Side-chain swaps in a nanobody against a Staphylococcus acyl-CoA dehydrogenase

This site on Staphylococcus acyl-CoA dehydrogenase mixes acidic and basic side chains with small hydrophobic patches and polar loops. A nanobody covering it must pack against the nonpolar parts while finding partners for the polar groups it removes from water. All structures and binding outcomes described here come from computation, not measurement.

Target sequence: MNDMDNSFLITTEIQRKWIEKFKAIGDTFKAKSEYNDQHSQFPYKNIEWLIKEGYGKLTLPKAYGGEGATIEDMVILQSFLGELDGATALSIGWHVSVVGQIYEQKLWSQDMLEQFAVEINNGALVNRAVSEAEMGSPTRGGRPSTHAVKADDGYILNGVKTYTSMSKALTHIIVAAYIEELESVGFFLVDRNLPGVEIADNWNVLGMRATESHDLILNDVKVPLKHLVETEKSKSAKWLDIAYTKLLFRYSTSC

Starting nanobody: QVQLVESGGGLVQPRGSLRLSCAASGFDISVYRMSWYRQAPGKEREMVSTILSNGDAINYSDSVKGRFTISRDNAKNTVYLHMNSLKPEDTAVYYCNANPAFGNPWGQGTQVTVSS

Modelled complex:
């Protein structure tokens, strides 16, 4: 390889492959960046391109049909992508970080890992619902307002989470909820299209906000028993910490 | 301007057949799973079937299994629902959906009415 400007940073075939793809599309991403930033528009076409090229399965292990990228691969690739368009890098960065965390740490049952890999291979986008943490202090004394009640064949979820604009593209949300039966917090994989799941576009609580607030509203959402995917916080936050420090700070400082 | 436009509904006799179409614009369906849903009067919207990007059909509801077939034509950016042996309980507004459809658009749907 004779790419002299990037030789010090590029160390793997996954990195080389994706950087070549990013160089080929870079003018298109940059051309839309100013318009999207000025109009607070989610970069749908850039995300669609990334999914079509297979970037959505970047951190999914090869055994599950993914690219098998490491956390180092992800950091390098997200840094390059962020130089092209910060909003695109931020948006897809949450998804690839969450997928990397789940599969590296085997956070879910084997059955759910297999099932969810099918979704990722078919265009799924996921993030965790962190609305209380991103909005500061917990609302009612450190207990989430979103709660889950055990039912015959699963759980019934009710509550409201606050989302950023990137949430409009999510197909799945990992929702933290207080489990009434266990008197503890659990994490639920919620399909965006389940009855009772709504994202409130342009919700006017106190007039239109400059950045638009997107709420995730859960109204008697019935999820299967096995979709209680985690009953503790993740054991390591390294994937998500890197997303915050490398991806969010790049996007935030450029805006 | 991401849109899904359903068509092909209408009034049909019991045991009749219909083919519904879902034309997508503003995005390319080729990498996404696509689904049909329906909503009968006074009931919640329910999934009918899902088709994966590779053409594999999954998640047929028990009430339609063996009677309905989901298919896709990626070159036409379109998904179909072939409905056979229609029953009065199949009366509903039928919607298609993609994940992700970038805002997960729901159109107006297409009405299917099976007369008694």
């Amino acid at each position: 390889m004779n790419d002299m400007d990037n030789s010090f940073l590029i160390t793997t075939e996954i990195q080389r492959k994706w950087i070549e793809k990013f160089k080929a599309i870079g003018d298109t991403f940059k051309a839309k960046s100013e318009y999207n930033d000025q109009h607070s528009q989610f970069p749908y076409k850039n995300i669609e391109w990334l999914i079509k090229e297979g970037y959505g399965k970047l951190t999914l292990p090869k055994a599950y049909g993914g690219e098998g990228a490491t956390i180092e691969d992800m950091v390098i690739l997200q840094s390059f992508l962020g130089e092209l368009d910060g909003a695109t890098a931020l948006s897809i960065g949450w998804h690839v970080s969450v997928v990397g965390q789940i599969y590296e740490q085997k956070l879910w049952s084997q059955d759910m890992l297999e099932q969810f890999a099918v979704e990722i291979n078919n265009g799924a986008l996921v993030n965790r619902a962190v609305s209380e943490a991103e909005m500061g202090s917990p609302t009612r004394g450190g207990r989430p307002s979103t709660h889950a009640v055990k039912a015959d064949d699963g759980y019934i979820l009710n509550g409201v989470k606050t989302y950023t604009s990137m949430s409009k593209a999510l197909t799945h949300i990992i929702v933290a909820a207080y489990i009434e039966e266990l008197e503890s917090v659990g994490f639920f994989l919620v399909d965006r299209n389940l009855p009772g799941v709504e994202i409130a576009d342009n919700w006017n609580v106190l007039g239109m906000r400059a950045t638009e607030s997107h709420d995730l509203i859960l109204n008697d959402v019935k999820v299967p028993l096995k979709h209680l995917v985690e009953t503790e916080k993740s054991k390591s936050a390294k994937w998500l910490d890197i997303a915050y420090t490398k991806l969010l700070f790049r996007y935030s400082t450029s805006c | 301007q991401v849109q899904l436009v359903e068509s092909g509904g209408g009034l049909v006799q019991p045991r009749g057949s219909l083919r519904l179409s879902c034309a997508a614009s503003g995005f390319d369906i080729s990498v996404y799973r696509m689904s049909w849903y329906r909503q009968a009067p006074g009931k919640e919207r329910e999934m009918v079937s899902t088709i994966l990007s590779n053409g594999d059909a999954i998640n047929y509801s028990d009430s339609v299994k063996g009677r309905f077939t989901i298919s896709r034509d990626n070159a036409k950016n379109t998904v179909y629902l072939h409905m056979n042996s229609l029953k009065p309980e199949d009366t509903a507004v039928y919607y298609c959906n993609a994940n992700p459809a970038f805002g997960n658009p729901w159109g107006q749907g297409t009405q299917v009415t099976v007369s008694s």

Residues are numbered sequentially along each chain, not by an antibody scheme. Every swap is in the binder, and each variant is made from and compared with the working design, the best so far.

1. V31L enlarges a CDR1 valine that rests on target I51 and K52, and S53Q lengthens a CDR2 serine whose backbone and side chain hydrogen-bond to target N122. The binder is now predicted to bind far less readily. No reliable pose emerges, perhaps because one or both sites lack room for a longer side chain.

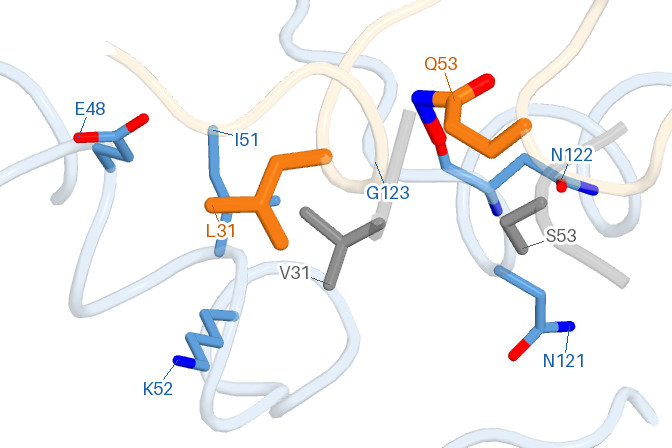
V31L and S53Q near target I51, K52 and N122, with old side chains gray, new ones orange and target residues blue. These views use one predicted model apiece and draw its polar contacts as dashes; the discussion ignores those that don't recur across predictions.

2. I29L alters a CDR1 residue with no lasting target contact, while F102R replaces a CDR3 ring lying against target Y44 and E48. Compared with the working design, the pair produces much looser predicted binding. The variant cannot be placed with confidence. Arginine may substitute poorly for nonpolar packing despite the nearby acid, although I29L could also disturb its own loop.

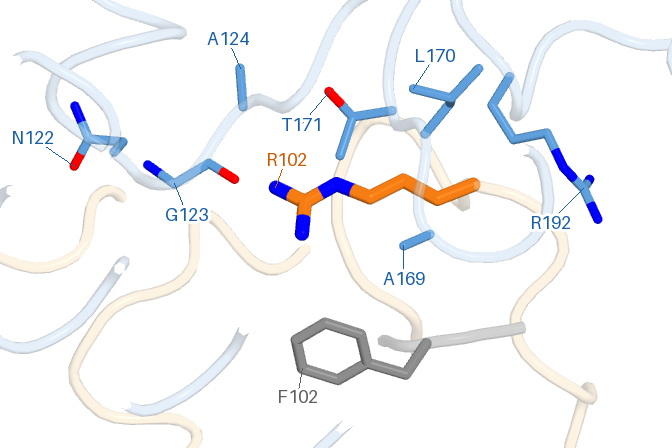
F102R, overlaid on the earlier pose, with target A169, T171 and R192.

3. A98P, P100E and F102D all fall in CDR3. A98 has no regular partner, P100 sits against target G123, L125 and T171, and F102 covers target Y44 and E48. The swaps appear to impair modelled binding severely, leaving no dependable pose. Added carboxylates may be unwelcome near the target's own acids, and relocating a proline may reshape the loop.

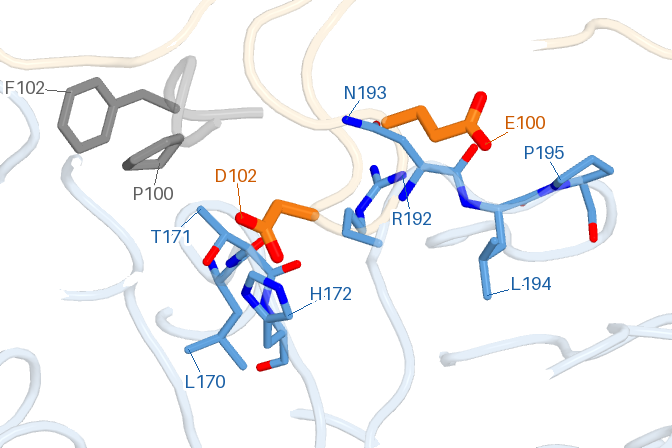
P100E and F102D, overlaid on the earlier pose, with target T171, H172, R192 and N193.

4. F27Q in CDR1 accompanies F102I and N104F in CDR3. F27 grazes target K45 and E48, F102 lies on target Y44 and E48, and N104 brushes target K168, R192 and N193. The binder is expected to bind much less readily. With no convincing pose, contacts cannot identify the cause, though F27 may help support CDR1 from within.

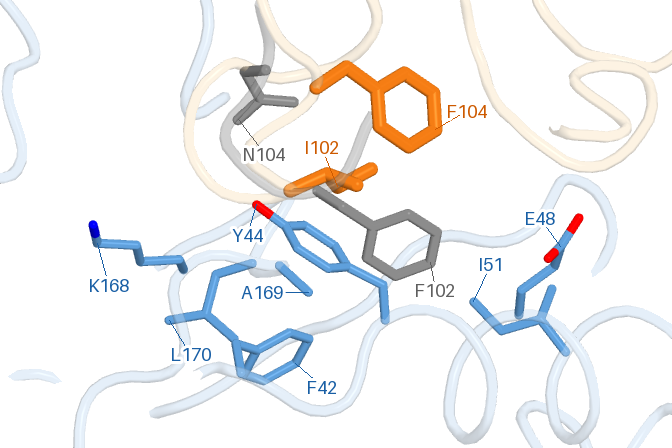
F102I and N104F near target Y44, E48, K168 and A169.

5. S53T adds a methyl group to the serine bonded to target N122, and N104K puts a positive charge on a residue that skims target K168, R192 and N193. This combination gives looser computed binding. T53 keeps its side-chain hydrogen bond but loses the backbone one, and K104 only grazes target E48. The pose shifts, breaking the salt bridge from binder R33 to target E119 and hydrogen bonds from binder D28 and N97. New packing on target T171 and N193 apparently fails to compensate.

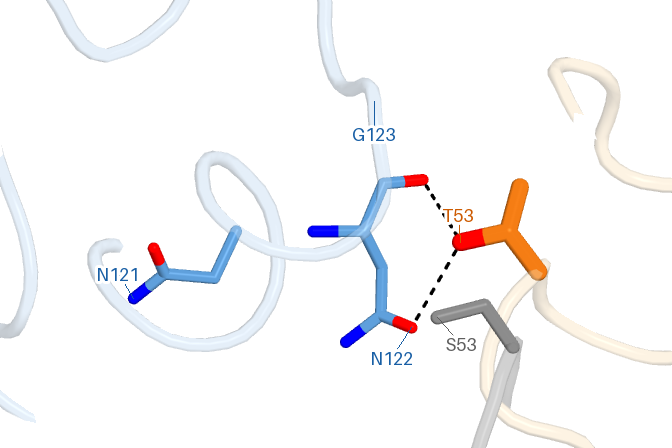
S53T beside target N121, N122 and G123.

6. V31Y places a large ring where valine meets target I51 and K52. R33V removes a CDR1 arginine that forms salt bridges with target E119 and D191 and bonds backbone to backbone with target N122. Together they appear to weaken predicted binding greatly, and no trustworthy pose results. Valine cannot pair with those acids, and tyrosine may crowd the helix; either could be responsible.

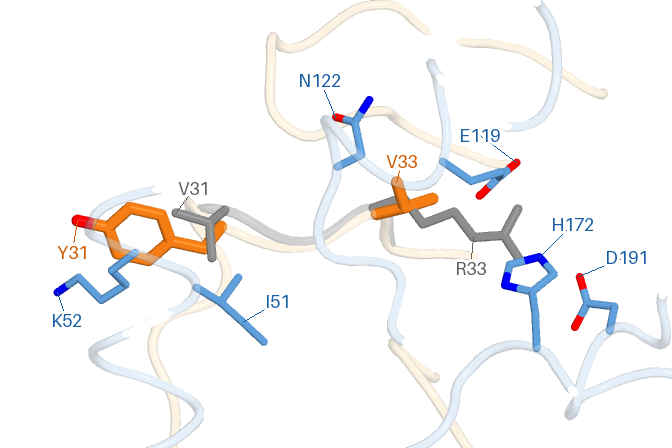
R33V and V31Y, overlaid on the earlier pose, with target I51, K52, E119 and D191.

7. F27L, L52D and P100V touch all three CDRs. F27 lightly meets target K45 and E48, L52 leans on target N122, and P100 fits against target G123, L125 and T171. The binder is predicted to bind less readily. L27 still grazes E48 and D52 stays against N122, but V100 makes only faint contact with T171. Binder R33 gains packing on N122 while losing its salt bridge to target D191, and binder G26 loses its bond to K45. The poorer fit at position 100 plausibly contributes.

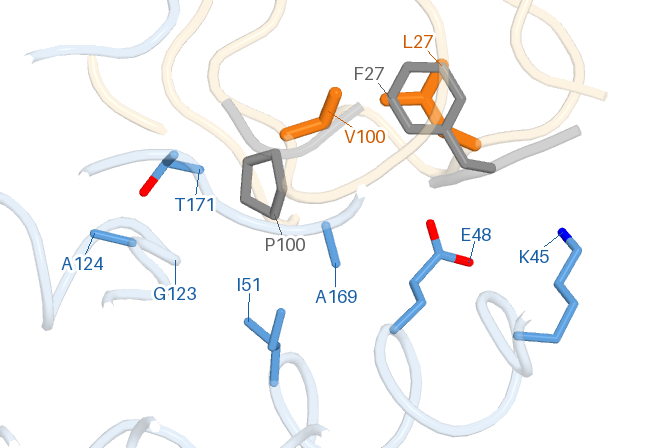
P100V and F27L near target K45, E48, G123 and T171.

8. D28N neutralizes a CDR1 aspartate that forms a salt bridge with target K52 and a backbone bond to target E48. N99D charges a CDR3 asparagine that touches target T171 and hydrogen-bonds to target N193. The pair produces far looser modelled binding, without a reliable pose. Shapes hardly change, which points to charge: an ion pair is removed and an acid arrives near target D191.

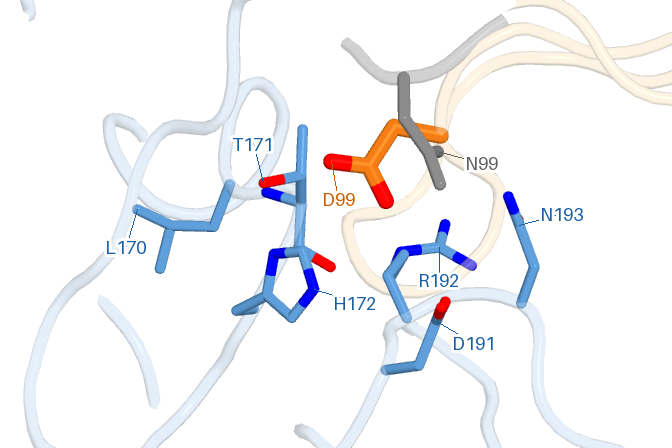
N99D, overlaid on the earlier pose, with target T171, D191 and N193.

9. D28W, V31W and G103Y introduce bulky aromatics. D28 pairs with target K52, V31 contacts target I51 and K52, and G103 in CDR3 just reaches target Y44, K168 and R192. These swaps appear to impair computed binding heavily. No credible pose is found; crowding and the loss of the salt bridge are both possible causes.

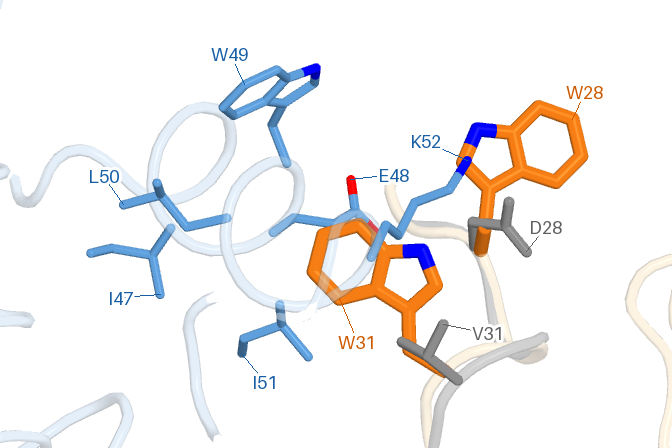
V31W and D28W, overlaid on the earlier pose, with target E48, I51 and K52.

10. Y32R replaces a CDR1 ring resting on target I51 and G123. It comes with P100N, at the proline against target G123, L125 and T171, and F102V, at the ring over target Y44 and E48. The binder is now predicted to bind more readily, and this variant becomes the working design. R32 forms a salt bridge with E48, while V102 retains contact with that acid. N100 still packs on G123 and T171 and adds a hydrogen bond to the backbone of target N122, which proline cannot donate. The new polar links may outweigh the lost aromatic packing, but no single swap is isolated.

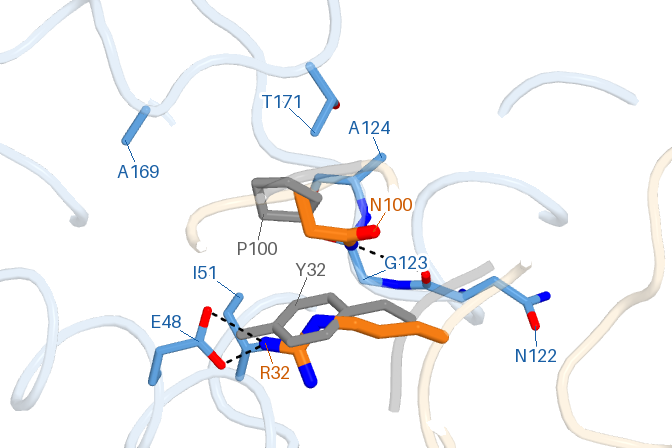
P100N and Y32R near target E48, I51, N122, G123 and T171.

11. N97Y enlarges a CDR3 asparagine that hydrogen-bonds to target N193, and G103D adds an acid where glycine brushes target Y44. Relative to the working design, they give looser predicted binding. Y97 packs on N193 without the hydrogen bond, and D103 finds no stable partner. The pose moves, taking binder R33 away from target N122 and toward target T171 and H172. Losing this hold on the N122 loop may explain the decline.

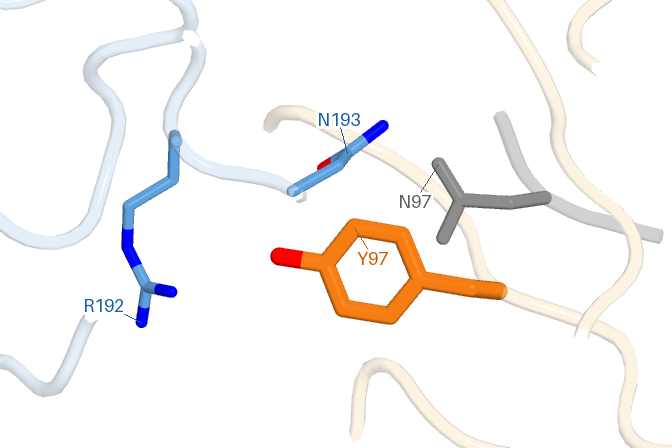
N97Y beside target R192 and N193.

12. D28N again removes the charge paired with target K52, this time with L52A, which trims a leucine lying on target V118 and N122. The swaps appear to impair expected binding sharply, and the pose is no longer well defined. A second large loss with D28N suggests that the salt bridge matters, although the missing leucine packing could also contribute.

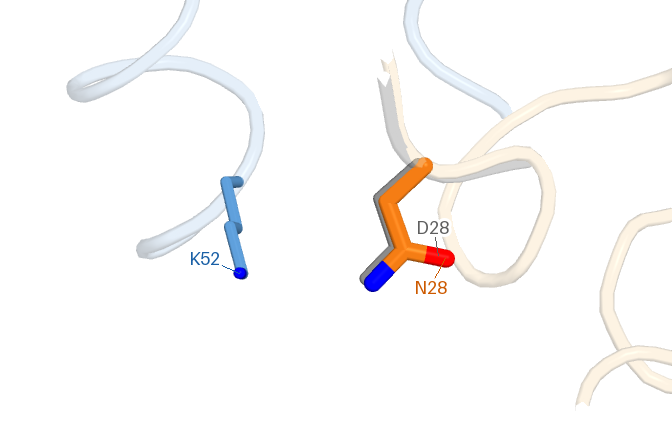
D28N, overlaid on the earlier pose, with target K52.

13. R32Y restores the original tyrosine in place of the arginine paired with target E48, and V102I extends a valine touching the same acid. The binder is modelled to bind more readily, and both swaps carry forward. Y32 returns to target I51 and G123, and I102 reaches target Y44 and A169. Binder N100 gains a hydrogen bond to target E119, while binder R33 loses its bridge to target D191 and binder N97 its bond to target N193. Better nonpolar packing seems to repay these losses. The R32 salt bridge is evidently dispensable, and the loss in variant 4 probably reflects the other swaps or the loop context around I102.

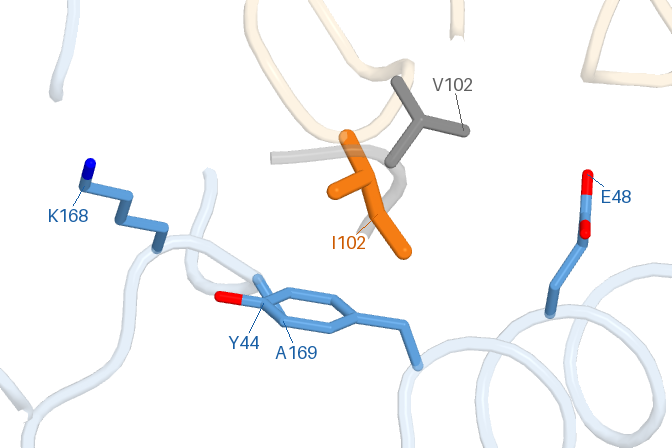
V102I near target Y44, E48, K168 and A169.

14. N99G deletes a side chain that hydrogen-bonds to target D191 and N193, and A101Y enlarges a CDR3 alanine with no consistent contact. The pair produces tighter predicted binding and is retained. G99 preserves the backbone bond to N193, and Y101 both packs against and hydrogen-bonds to target E48. Binder L52 gains contact with target N122, while binder V31 loses a backbone bond to target G123. Tyrosine may supply the partner that E48 lacks, and glycine may help the loop accommodate it.

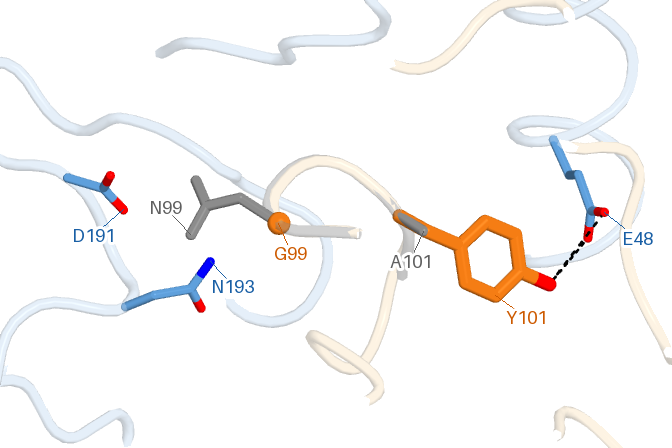
N99G and A101Y near target E48, D191 and N193.

Variant 14 is the best design overall, with a confidently modelled interface and far better predicted binding than the start. Its net swaps are N99G, P100N, A101Y and F102I, all in CDR3.

Final nanobody: QVQLVESGGGLVQPRGSLRLSCAASGFDISVYRMSWYRQAPGKEREMVSTILSNGDAINYSDSVKGRFTISRDNAKNTVYLHMNSLKPEDTAVYYCNAGNYIGNPWGQGTQVTVSS

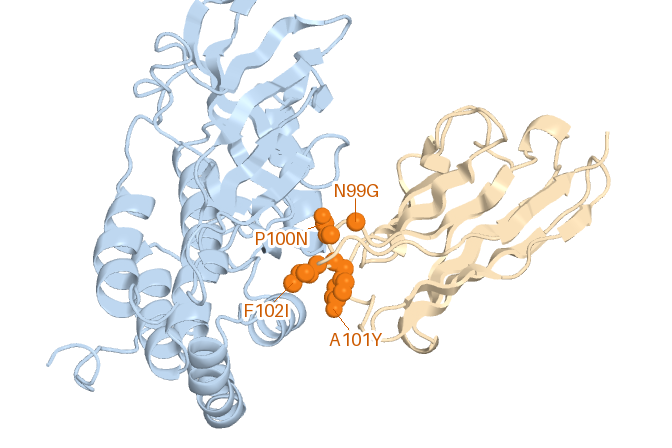
The final complex, with the target pale blue, the binder pale orange and side chains that differ from the start as orange spheres.

For this target, the predictions favor an acid at binder position 28 facing target K52, a compact hydrophobe at 31, and tyrosine at 32 on target I51 and G123. Target E119 and the N122 loop are served by arginine at binder position 33, leucine at 52, serine at 53 and a small hydrogen-bond donor, asparagine, at 100. Elsewhere in CDR3, they favor glycine at 99 with its backbone bonded to target N193, tyrosine at 101 for target E48, isoleucine at 102 against target Y44, and asparagine at 104 bonded to N193. They disfavor enlarging positions 31 or 53, removing the charges at 28 or 33, and adding charged side chains to CDR3. Because every swap is tested alongside others, these preferences remain inferences from combinations.